# Designing a minibinder against a bacterial AbiEii/AbiGii toxin family protein

The target is a bacterial nucleotidyl transferase of the AbiEii/AbiGii toxin family.

Target sequence: MELQKKLVNLCAALNRAGIKYVVVGGCAVILHGYFRTTHDIDLLVEPSLENIRRLKKALYAFLGSDEVFDIRDDDIMRYAVVRFAPESEAIAIDLIGKIGKITFETTTNDIEEVEIEGIKIPVYGLTTLIETKKGVRAKEDLLFLRCKKEYIEREHK

Starting binder sequence: EEEREFDDDIRFIPATGKPTLEDVLDALEIAGIDVDEDVEKVLADILADMDAAINKEDEDEDLVFDAYFQDSNGKDFRLTIELVLN

A model of the two together, with the target as the first chain:
């Protein structure tokens, strides 16, 4: 479980620094119970300068890599995805400011917490997560998410 | 840089070698861009060209690759891969 350990440790560091973020992408689907692997940790972050500067400090403290400072403070506003893959670590971290119309501020009421090893990991609920998934490569994830949502809704009859 | 509604760029930091095709496809999926097999093949060719450029310009600080595509829904996007080499 190398990915899970890395995810938990990263999120613990982000939580300690008070970063506004939510886990999305493959890790989010896995956290909802889908059994698959992924090679990346995808984070949707609040794109304010204050949050980004604090995020960069937290990433530096977590990874120990000066390469974090190659991320410009406004990159997340300029690029759809900023991938940070330092040579000192075997992980890639994707930083995302929005997915279509989905931003941290517009969807804060659909953030759930998944607790692993005492660390609370913010992840979107099924409805928001389904909205973030598009395209052919998302088909299996979407099938799982929709089936789980339907199952939960039936349990509340 | 005049930007006209290009939210679909990818920036890779640092240059850990070139990104793989899977890396690019994962980033496009997160960005909500749905590509077909023809676009995947073009992306693979661009990544091969990137290998050649990296080997020739080992002292450049930044390498920038731009390409324009249309997703499976007919929406235009720009892929920009900016390698920060240090």
């Amino acid at each position: 479980m190398e990915l899970q350990k890395k995810l938990v440790n990263l999120c613990a560091a982000l939580n300690r620094a008070g970063i506004k973020y939510v886990v999305v992408g493959g890790c989010a689907v896995i956290l909802h119970g889908y059994f698959r692997t992924t090679h990346d940790i995808d984070l949707l972050v609040e794109p304010s300068l204050e949050n980004i500067r604090r995020l960069k400090k937290a990433l530096y403290a977590f990874l120990g890599s000066d390469e974090v400072f190659d991320i410009r403070d406004d990159d997340i506003m300029r690029y759809a995805v900023v991938r940070f893959a330092p040579e000192s670590e075997a992980i890639a971290i994707d930083l995302i400011g929005k997915i279509g119309k989905i931003t941290f501020e517009t969807t804060t009421n659909d953030i759930e917490e998944v607790e692993i090893e005492g660390i609370k990991i913010p992840v979107y609920g099924l409805t928001t997560l389904i909205e973030t998934k598009k395209g052919v490569r998302a088909k299996e994830d979407l099938l799982f998410l929709r089936c789980k949502k339907e199952y939960i809704e039936r349990e509340h009859k | 840089e005049e930007e006209r509604e290009f939210d679909d760029d990818i920036r890779f930091i640092p240059a850990t070698g070139k990104p793989t095709l899977e890396d690019v496809l994962d980033a496009l999926e997160i960005a909500g861009i749905d590509v077909d097999e023809d676009v995947e093949k073009v992306l693979a060719d661009i990544l091969a060209d990137m290998d050649a450029a990296i080997n020739k310009e080992d002292e450049d600080e930044d390498l920038v690759f731009d390409a324009y595509f249309q997703d499976s829904n007919g929406k235009d996007f720009r892929l920009t891969i900016e390698l920060v080499l240090n």

Nothing here rests on a binding experiment: every structure and every effect is a prediction.

## Step 1

What do I10V, in the binder's first strand, and D23S, in its first helix, do together?

Result: The pair is predicted to be harmless, and the starting design remains the running best. Valine, like isoleucine, only grazes target Y79 and V81. S23 replaces the aspartate's salt bridge and packing with a hydrogen bond to the same target residue, R83, which suggests that a small polar group can serve here.

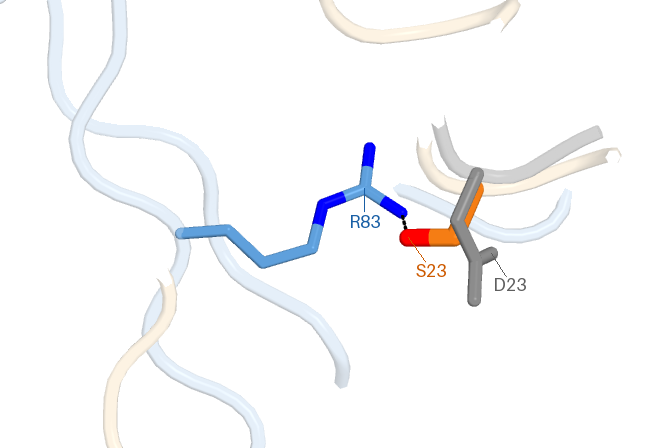
D23S beside target R83, with the old side chain in gray, the new one in orange and the target in blue. The close-ups each come from a single predicted structure, whose polar contacts are dashed; some don't hold up in repeat predictions, and the text doesn't count them.

## Step 2

How does the binder respond to R11K in the first strand and E29F in the first helix?

Result: The modelled interaction gets weaker, and the variant cannot be placed reliably. Binder R11 packs against target D75 and Y79 and forms a salt bridge with D75; lysine keeps the charge but lacks arginine's broad, flat tip. Phenylalanine cannot reproduce E29's salt bridge to target K133. Either mutation could be responsible.

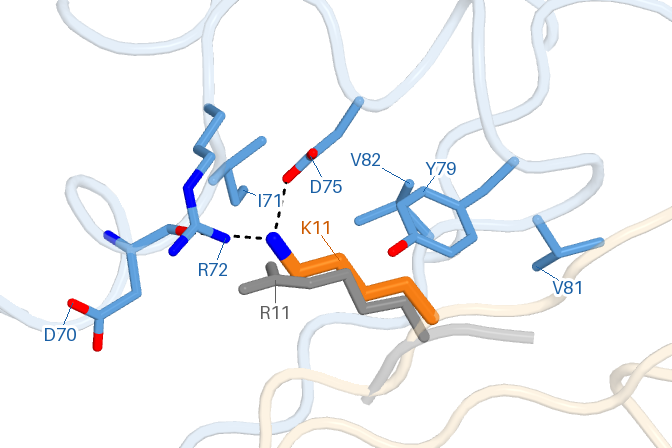
R11K among target residues including R72, D75 and Y79.

## Step 3

What comes of D7L, in a loop before the first strand, with F12M in the strand itself?

Result: Predicted affinity is essentially unchanged, and neither mutation is kept. Binder D7 has no lasting contact, and leucine just brushes target A80. M12 lies against target R83 as phenylalanine does, so an aromatic ring seems unnecessary there.

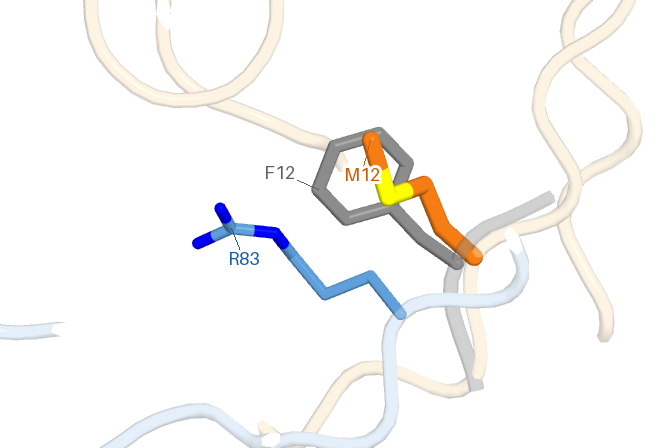
F12M next to target R83.

## Step 4

What happens with T16I, in the loop after the first strand, and D23N?

Result: These mutations are expected to reduce affinity. Binder T16 only skims target A85, P86 and E87, while D23 pairs with target R83. Asparagine removes that charge, but so did serine without harm in step 1. With no dependable model of the new complex, the cause stays open.

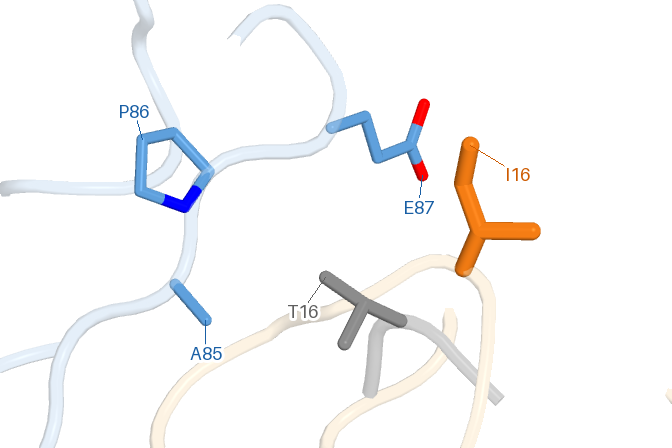
T16I near target A85, P86 and E87.

## Step 5

How does F12T fare alongside G32S, in the loop after the first helix?

Result: The variant is expected to be a weaker binder, and its position on the target is uncertain. Threonine offers much less nonpolar surface than binder F12 for covering target R83. Binder G32 hardly contacts target K134, though replacing a glycine may also restrict the loop's shape.

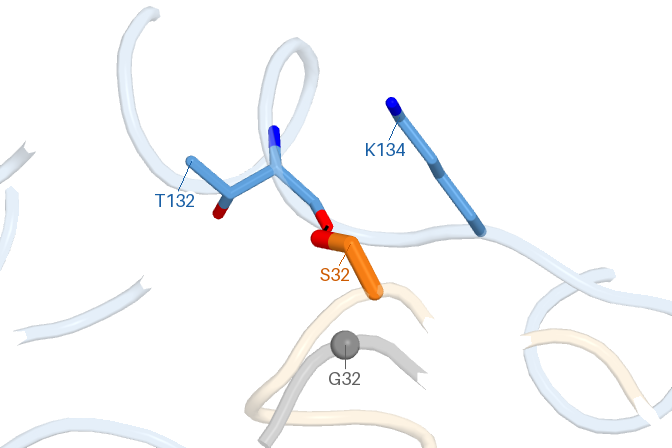
G32S with target T132 and K134.

## Step 6

What if the neighboring strand residues receive R11G and F12L?

Result: The combination is predicted to be harmful, with no well-defined complex. Glycine removes the side chain that engages target D75 and Y79. It also favors strands poorly, which could loosen binder R11's backbone hydrogen bonds to target V81 and R83. Leucine's own effect beside R83 cannot be separated out.

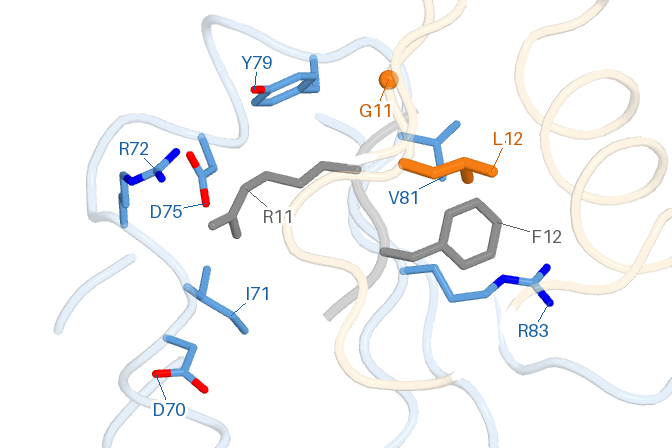
R11G and F12L, laid onto the earlier design's pose, near target D75, Y79, V81 and R83.

## Step 7

What is the effect of D8E and P14M, both in the first strand?

Result: The modelled interaction gets much stronger, and this becomes the running best, carrying both mutations forward. E8 stays as marginal to target A80 as D8 was. Where proline only grazed target A85, M14 packs against both A85 and R83. Binder I10 and A31 settle onto target V81, while binder A27 and D23 lose their packing on target V81 and R83, respectively.

Methionine offers a longer nonpolar side chain and restores the backbone NH that proline lacks, plausibly making a more regular strand. P14M is thus the likelier contributor, although it is not tested alone.

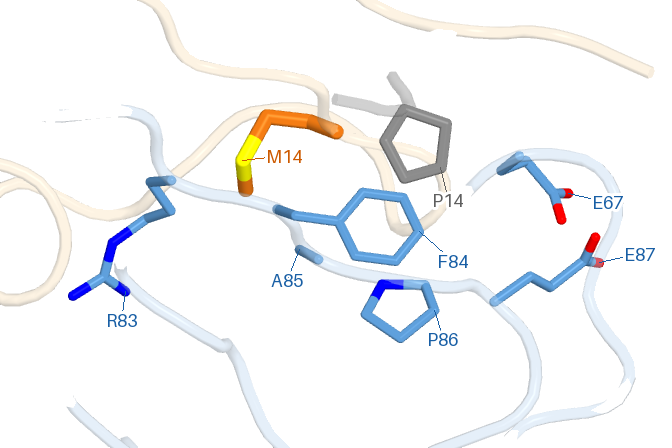
P14M beside target residues including R83, F84 and A85.

## Step 8

How do E22D and E29R, both in the first helix, affect the design?

Result: They are expected to reduce affinity sharply, and no trustworthy placement emerges. Binder E22 has only a faint contact with target R137, but E29 forms salt bridges with target K133 and R137 in the running best. An arginine would face these positive residues with a like charge, a plausible source of the loss.

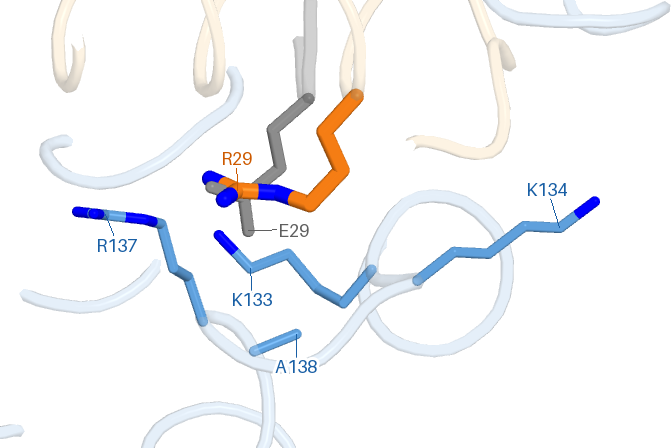
E29R by target K133, K134, R137 and A138.

## Step 9

What follows from I13H in the first strand together with D23E?

Result: A far weaker binder is expected, with no settled position on the target. Binder I13 packs against target D70, I71 and F84, and its backbone bonds to target R83 and A85. Polar histidine probably suits this largely nonpolar site poorly. Glutamate keeps D23's charge, but its extra length may misalign the salt bridge to target R83.

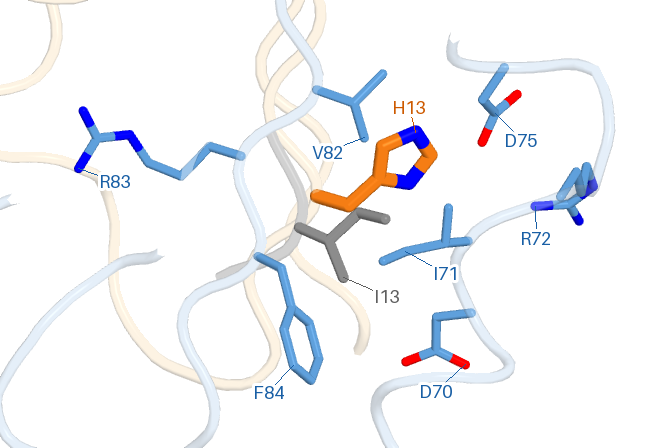
I13H among target residues including D70, I71 and F84.

## Step 10

What do the adjacent mutations F12E and I13D do?

Result: They are predicted to be very harmful, leaving the geometry of the complex unresolved. Glutamate could in principle pair with target R83, but gives up the nonpolar cover of binder F12. Aspartate would put a charge against target I71 and F84, close to the like-charged D70. As in step 9, losing the hydrophobic I13 is a likely problem.

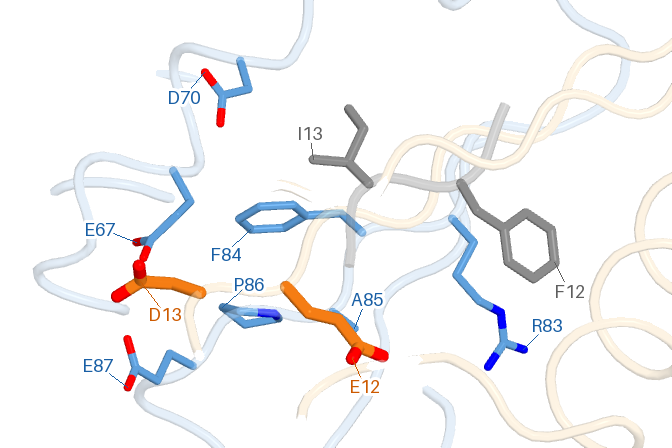
I13D and F12E, laid onto the earlier design's pose, near target D70, R83 and F84.

## Step 11

How does D23N fare when paired with A27R, a turn further along the helix?

Result: The modelled interaction gets much weaker, and the binder has no reliable placement. N23 cannot keep the salt bridge to target R83. Binder A27 sits lightly against target V81, R83 and D94, where a long arginine may be crowded, or repelled by R83 despite the nearby aspartate.

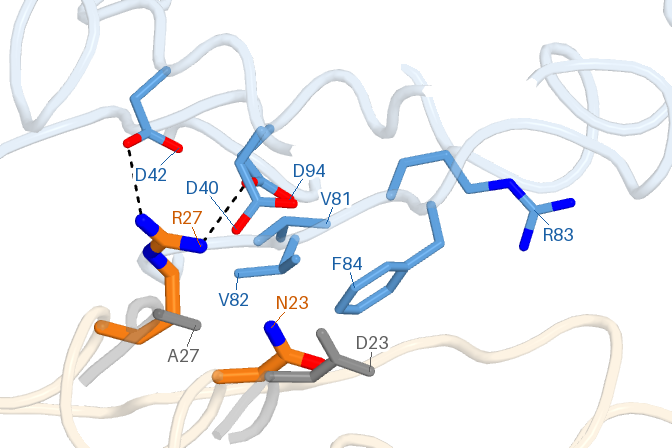
A27R and D23N near target V81, R83 and D94.

## Step 12

What happens when D9I in the first strand is combined with A27L?

Result: The pair is expected to reduce affinity. I9 loses the aspartate's packing on target Y79, though its backbone still bonds to target A80 and now also to V81. L27 presses against target V81, R83 and D94, which alanine only grazed, but binder I10 and A31 come away from V81. Leucine may therefore displace existing packing as it adds its own.

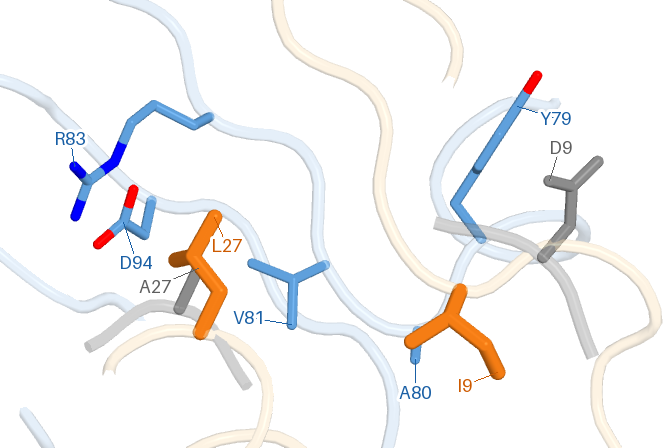
D9I and A27L with target Y79, A80, V81, R83 and D94.

## Step 13

How does the first strand take D9E and M14F?

Result: This variant is expected to be a much weaker binder. E9 preserves the packing on target Y79 and the backbone bond to A80. F14 rests on target A85 but misses R83, which methionine reached. Binder A15 loses its packing on target P86, and binder I30 replaces I10 and A31 on target V81. The rigid ring may shift the binder, though the size of the loss is hard to explain.

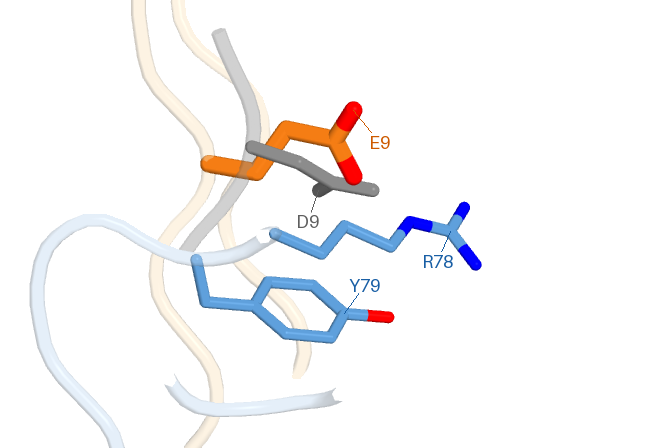
D9E next to target R78 and Y79.

## Step 14

What about F12Q with A15N, in the loop just past the first strand?

Result: A large drop in affinity is predicted. Q12 merely brushes target Y79, V81 and R83, losing the firm packing on R83. Binder A15 packs against target E67, P86 and E87 and makes a backbone bond to A85; N15 gives these up and lies on target F84. Binder R11 and I13 also lose interactions with target D70, suggesting that the strand has shifted.

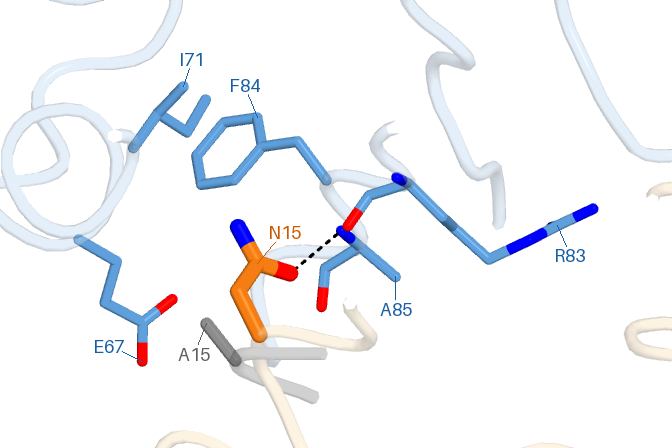
A15N, with the old binder laid onto the new pose, near target E67, F84 and A85.

## Step 15

What is the outcome of A15P combined with D23R?

Result: Together they are predicted to be strongly harmful, and no convincing complex is found. Proline has no backbone NH and restricts the chain, which may disrupt binder A15's hydrogen bonding with target A85. R23 would turn the attraction to target R83 into repulsion. Either could account for the loss.

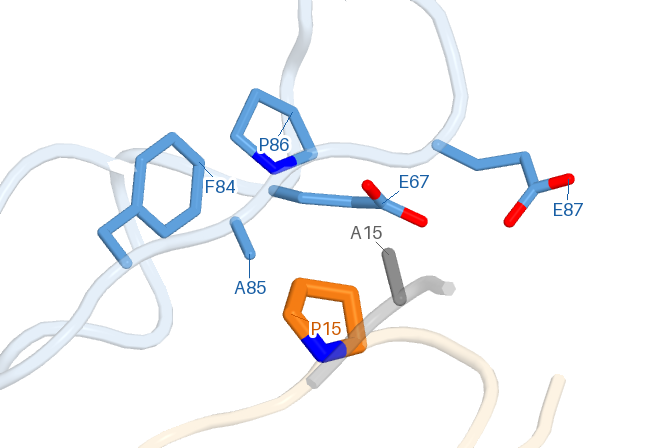
A15P beside target E67, A85, P86 and E87.

## Step 16

What do the smaller side chains of M14A and T16G do at the end of the first strand?

Result: The modelled interaction becomes far weaker. A14 only skims target A85, whereas methionine packed on A85 and R83. G16 retains a trace of contact with target E87 and may make the loop floppier. Binder A31 also leaves target V81. The result fits the idea from step 7 that methionine's side chain matters, though glycine may share the blame.

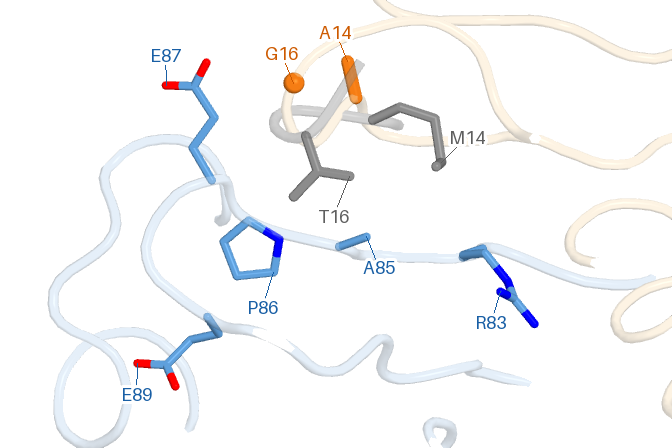
M14A and T16G near target R83, A85, P86 and E87.

## Step 17

How do D23A and E29D change the first helix's interaction?

Result: They are expected to reduce affinity greatly. A23 has only a hydrogen bond from its backbone to target R83 in place of the salt bridge. D29 packs on target R137 but loses the salt bridges to K133 and R137. It keeps the charge, so the shorter side chain apparently lacks the reach.

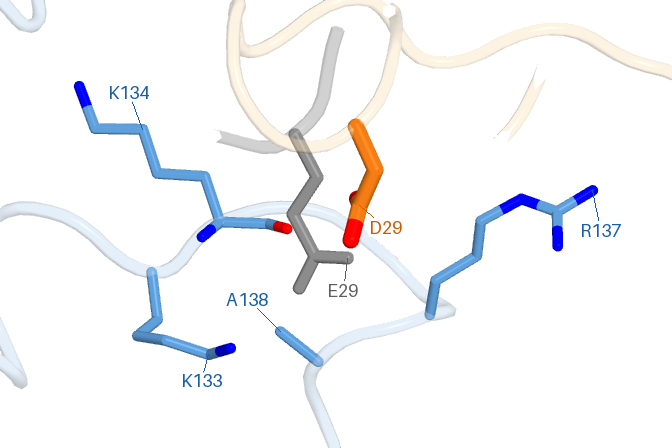
E29D beside target K133 and R137.

## Step 18

What results from I10V paired with A15H?

Result: The pair is expected to enhance affinity, and both mutations enter the running best. V10 packs on target V81 as isoleucine did. H15 keeps alanine's packing on target E67, P86 and E87 and its backbone bond to A85, while adding hydrogen bonds to E67 and D70. Binder E29 also gains packing on target R137.

Histidine's ring can donate hydrogen bonds to this acidic patch, making A15H the more probable source of the gain, though no variant isolates it.

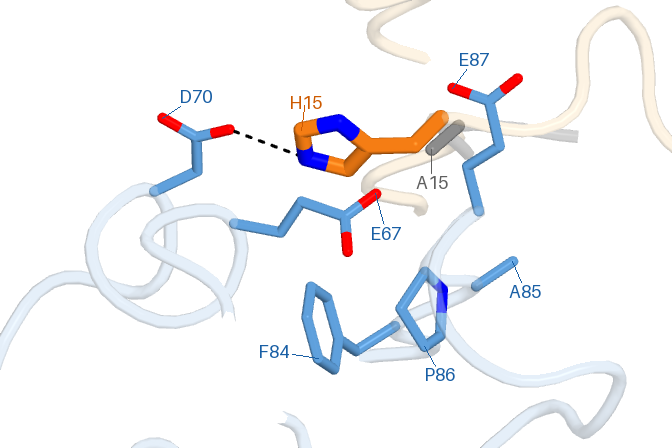
A15H with target residues including E67, D70, P86 and E87.

## What does this target want from a binder?

The best design overall comes from step 18. It carries D8E, I10V, P14M and A15H and is expected to be a much stronger binder than the start.

Final binder sequence: EEEREFDEDVRFIMHTGKPTLEDVLDALEIAGIDVDEDVEKVLADILADMDAAINKEDEDEDLVFDAYFQDSNGKDFRLTIELVLN

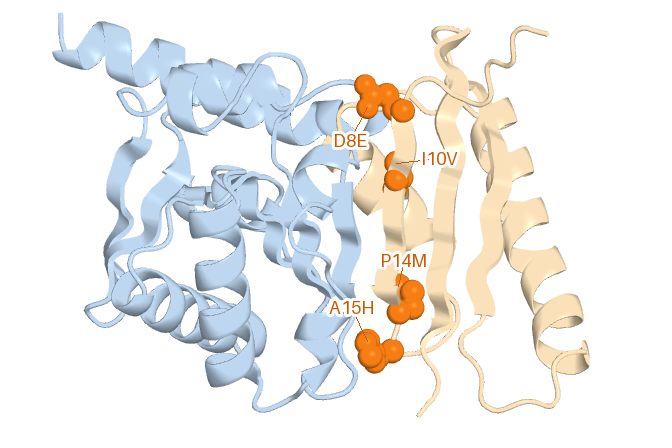
The final complex, with the target in pale blue, the binder in pale orange and side chains that differ from the start as orange spheres.

The predictions favor a binder strand whose backbone, at positions 9, 11, 13 and 15, hydrogen-bonds to target A80, V81, R83 and A85. Along it they favor valine or isoleucine at 10 against target V81, arginine at 11 for D75 and Y79, and phenylalanine or methionine at 12 over R83. Isoleucine at 13 suits target I71 and F84, methionine at 14 covers A85, and histidine at 15 reaches E67 and D70.

On the binder's helix, the models favor acidic residues facing the target's positive ones: D23 for R83 (serine was tolerated in the starting design), D26 for R137, and E29, with its full length, for K133 and R137. Binder L25, I30 and A31 add nonpolar packing, and position 27 does best as a small alanine.

The predictions argue against polar residues at binder positions 12 and 13, proline at 14 or 15, positive charge at 23 or 29, and bulk at 27. Because the mutations always come in pairs, these single-position preferences remain inferences.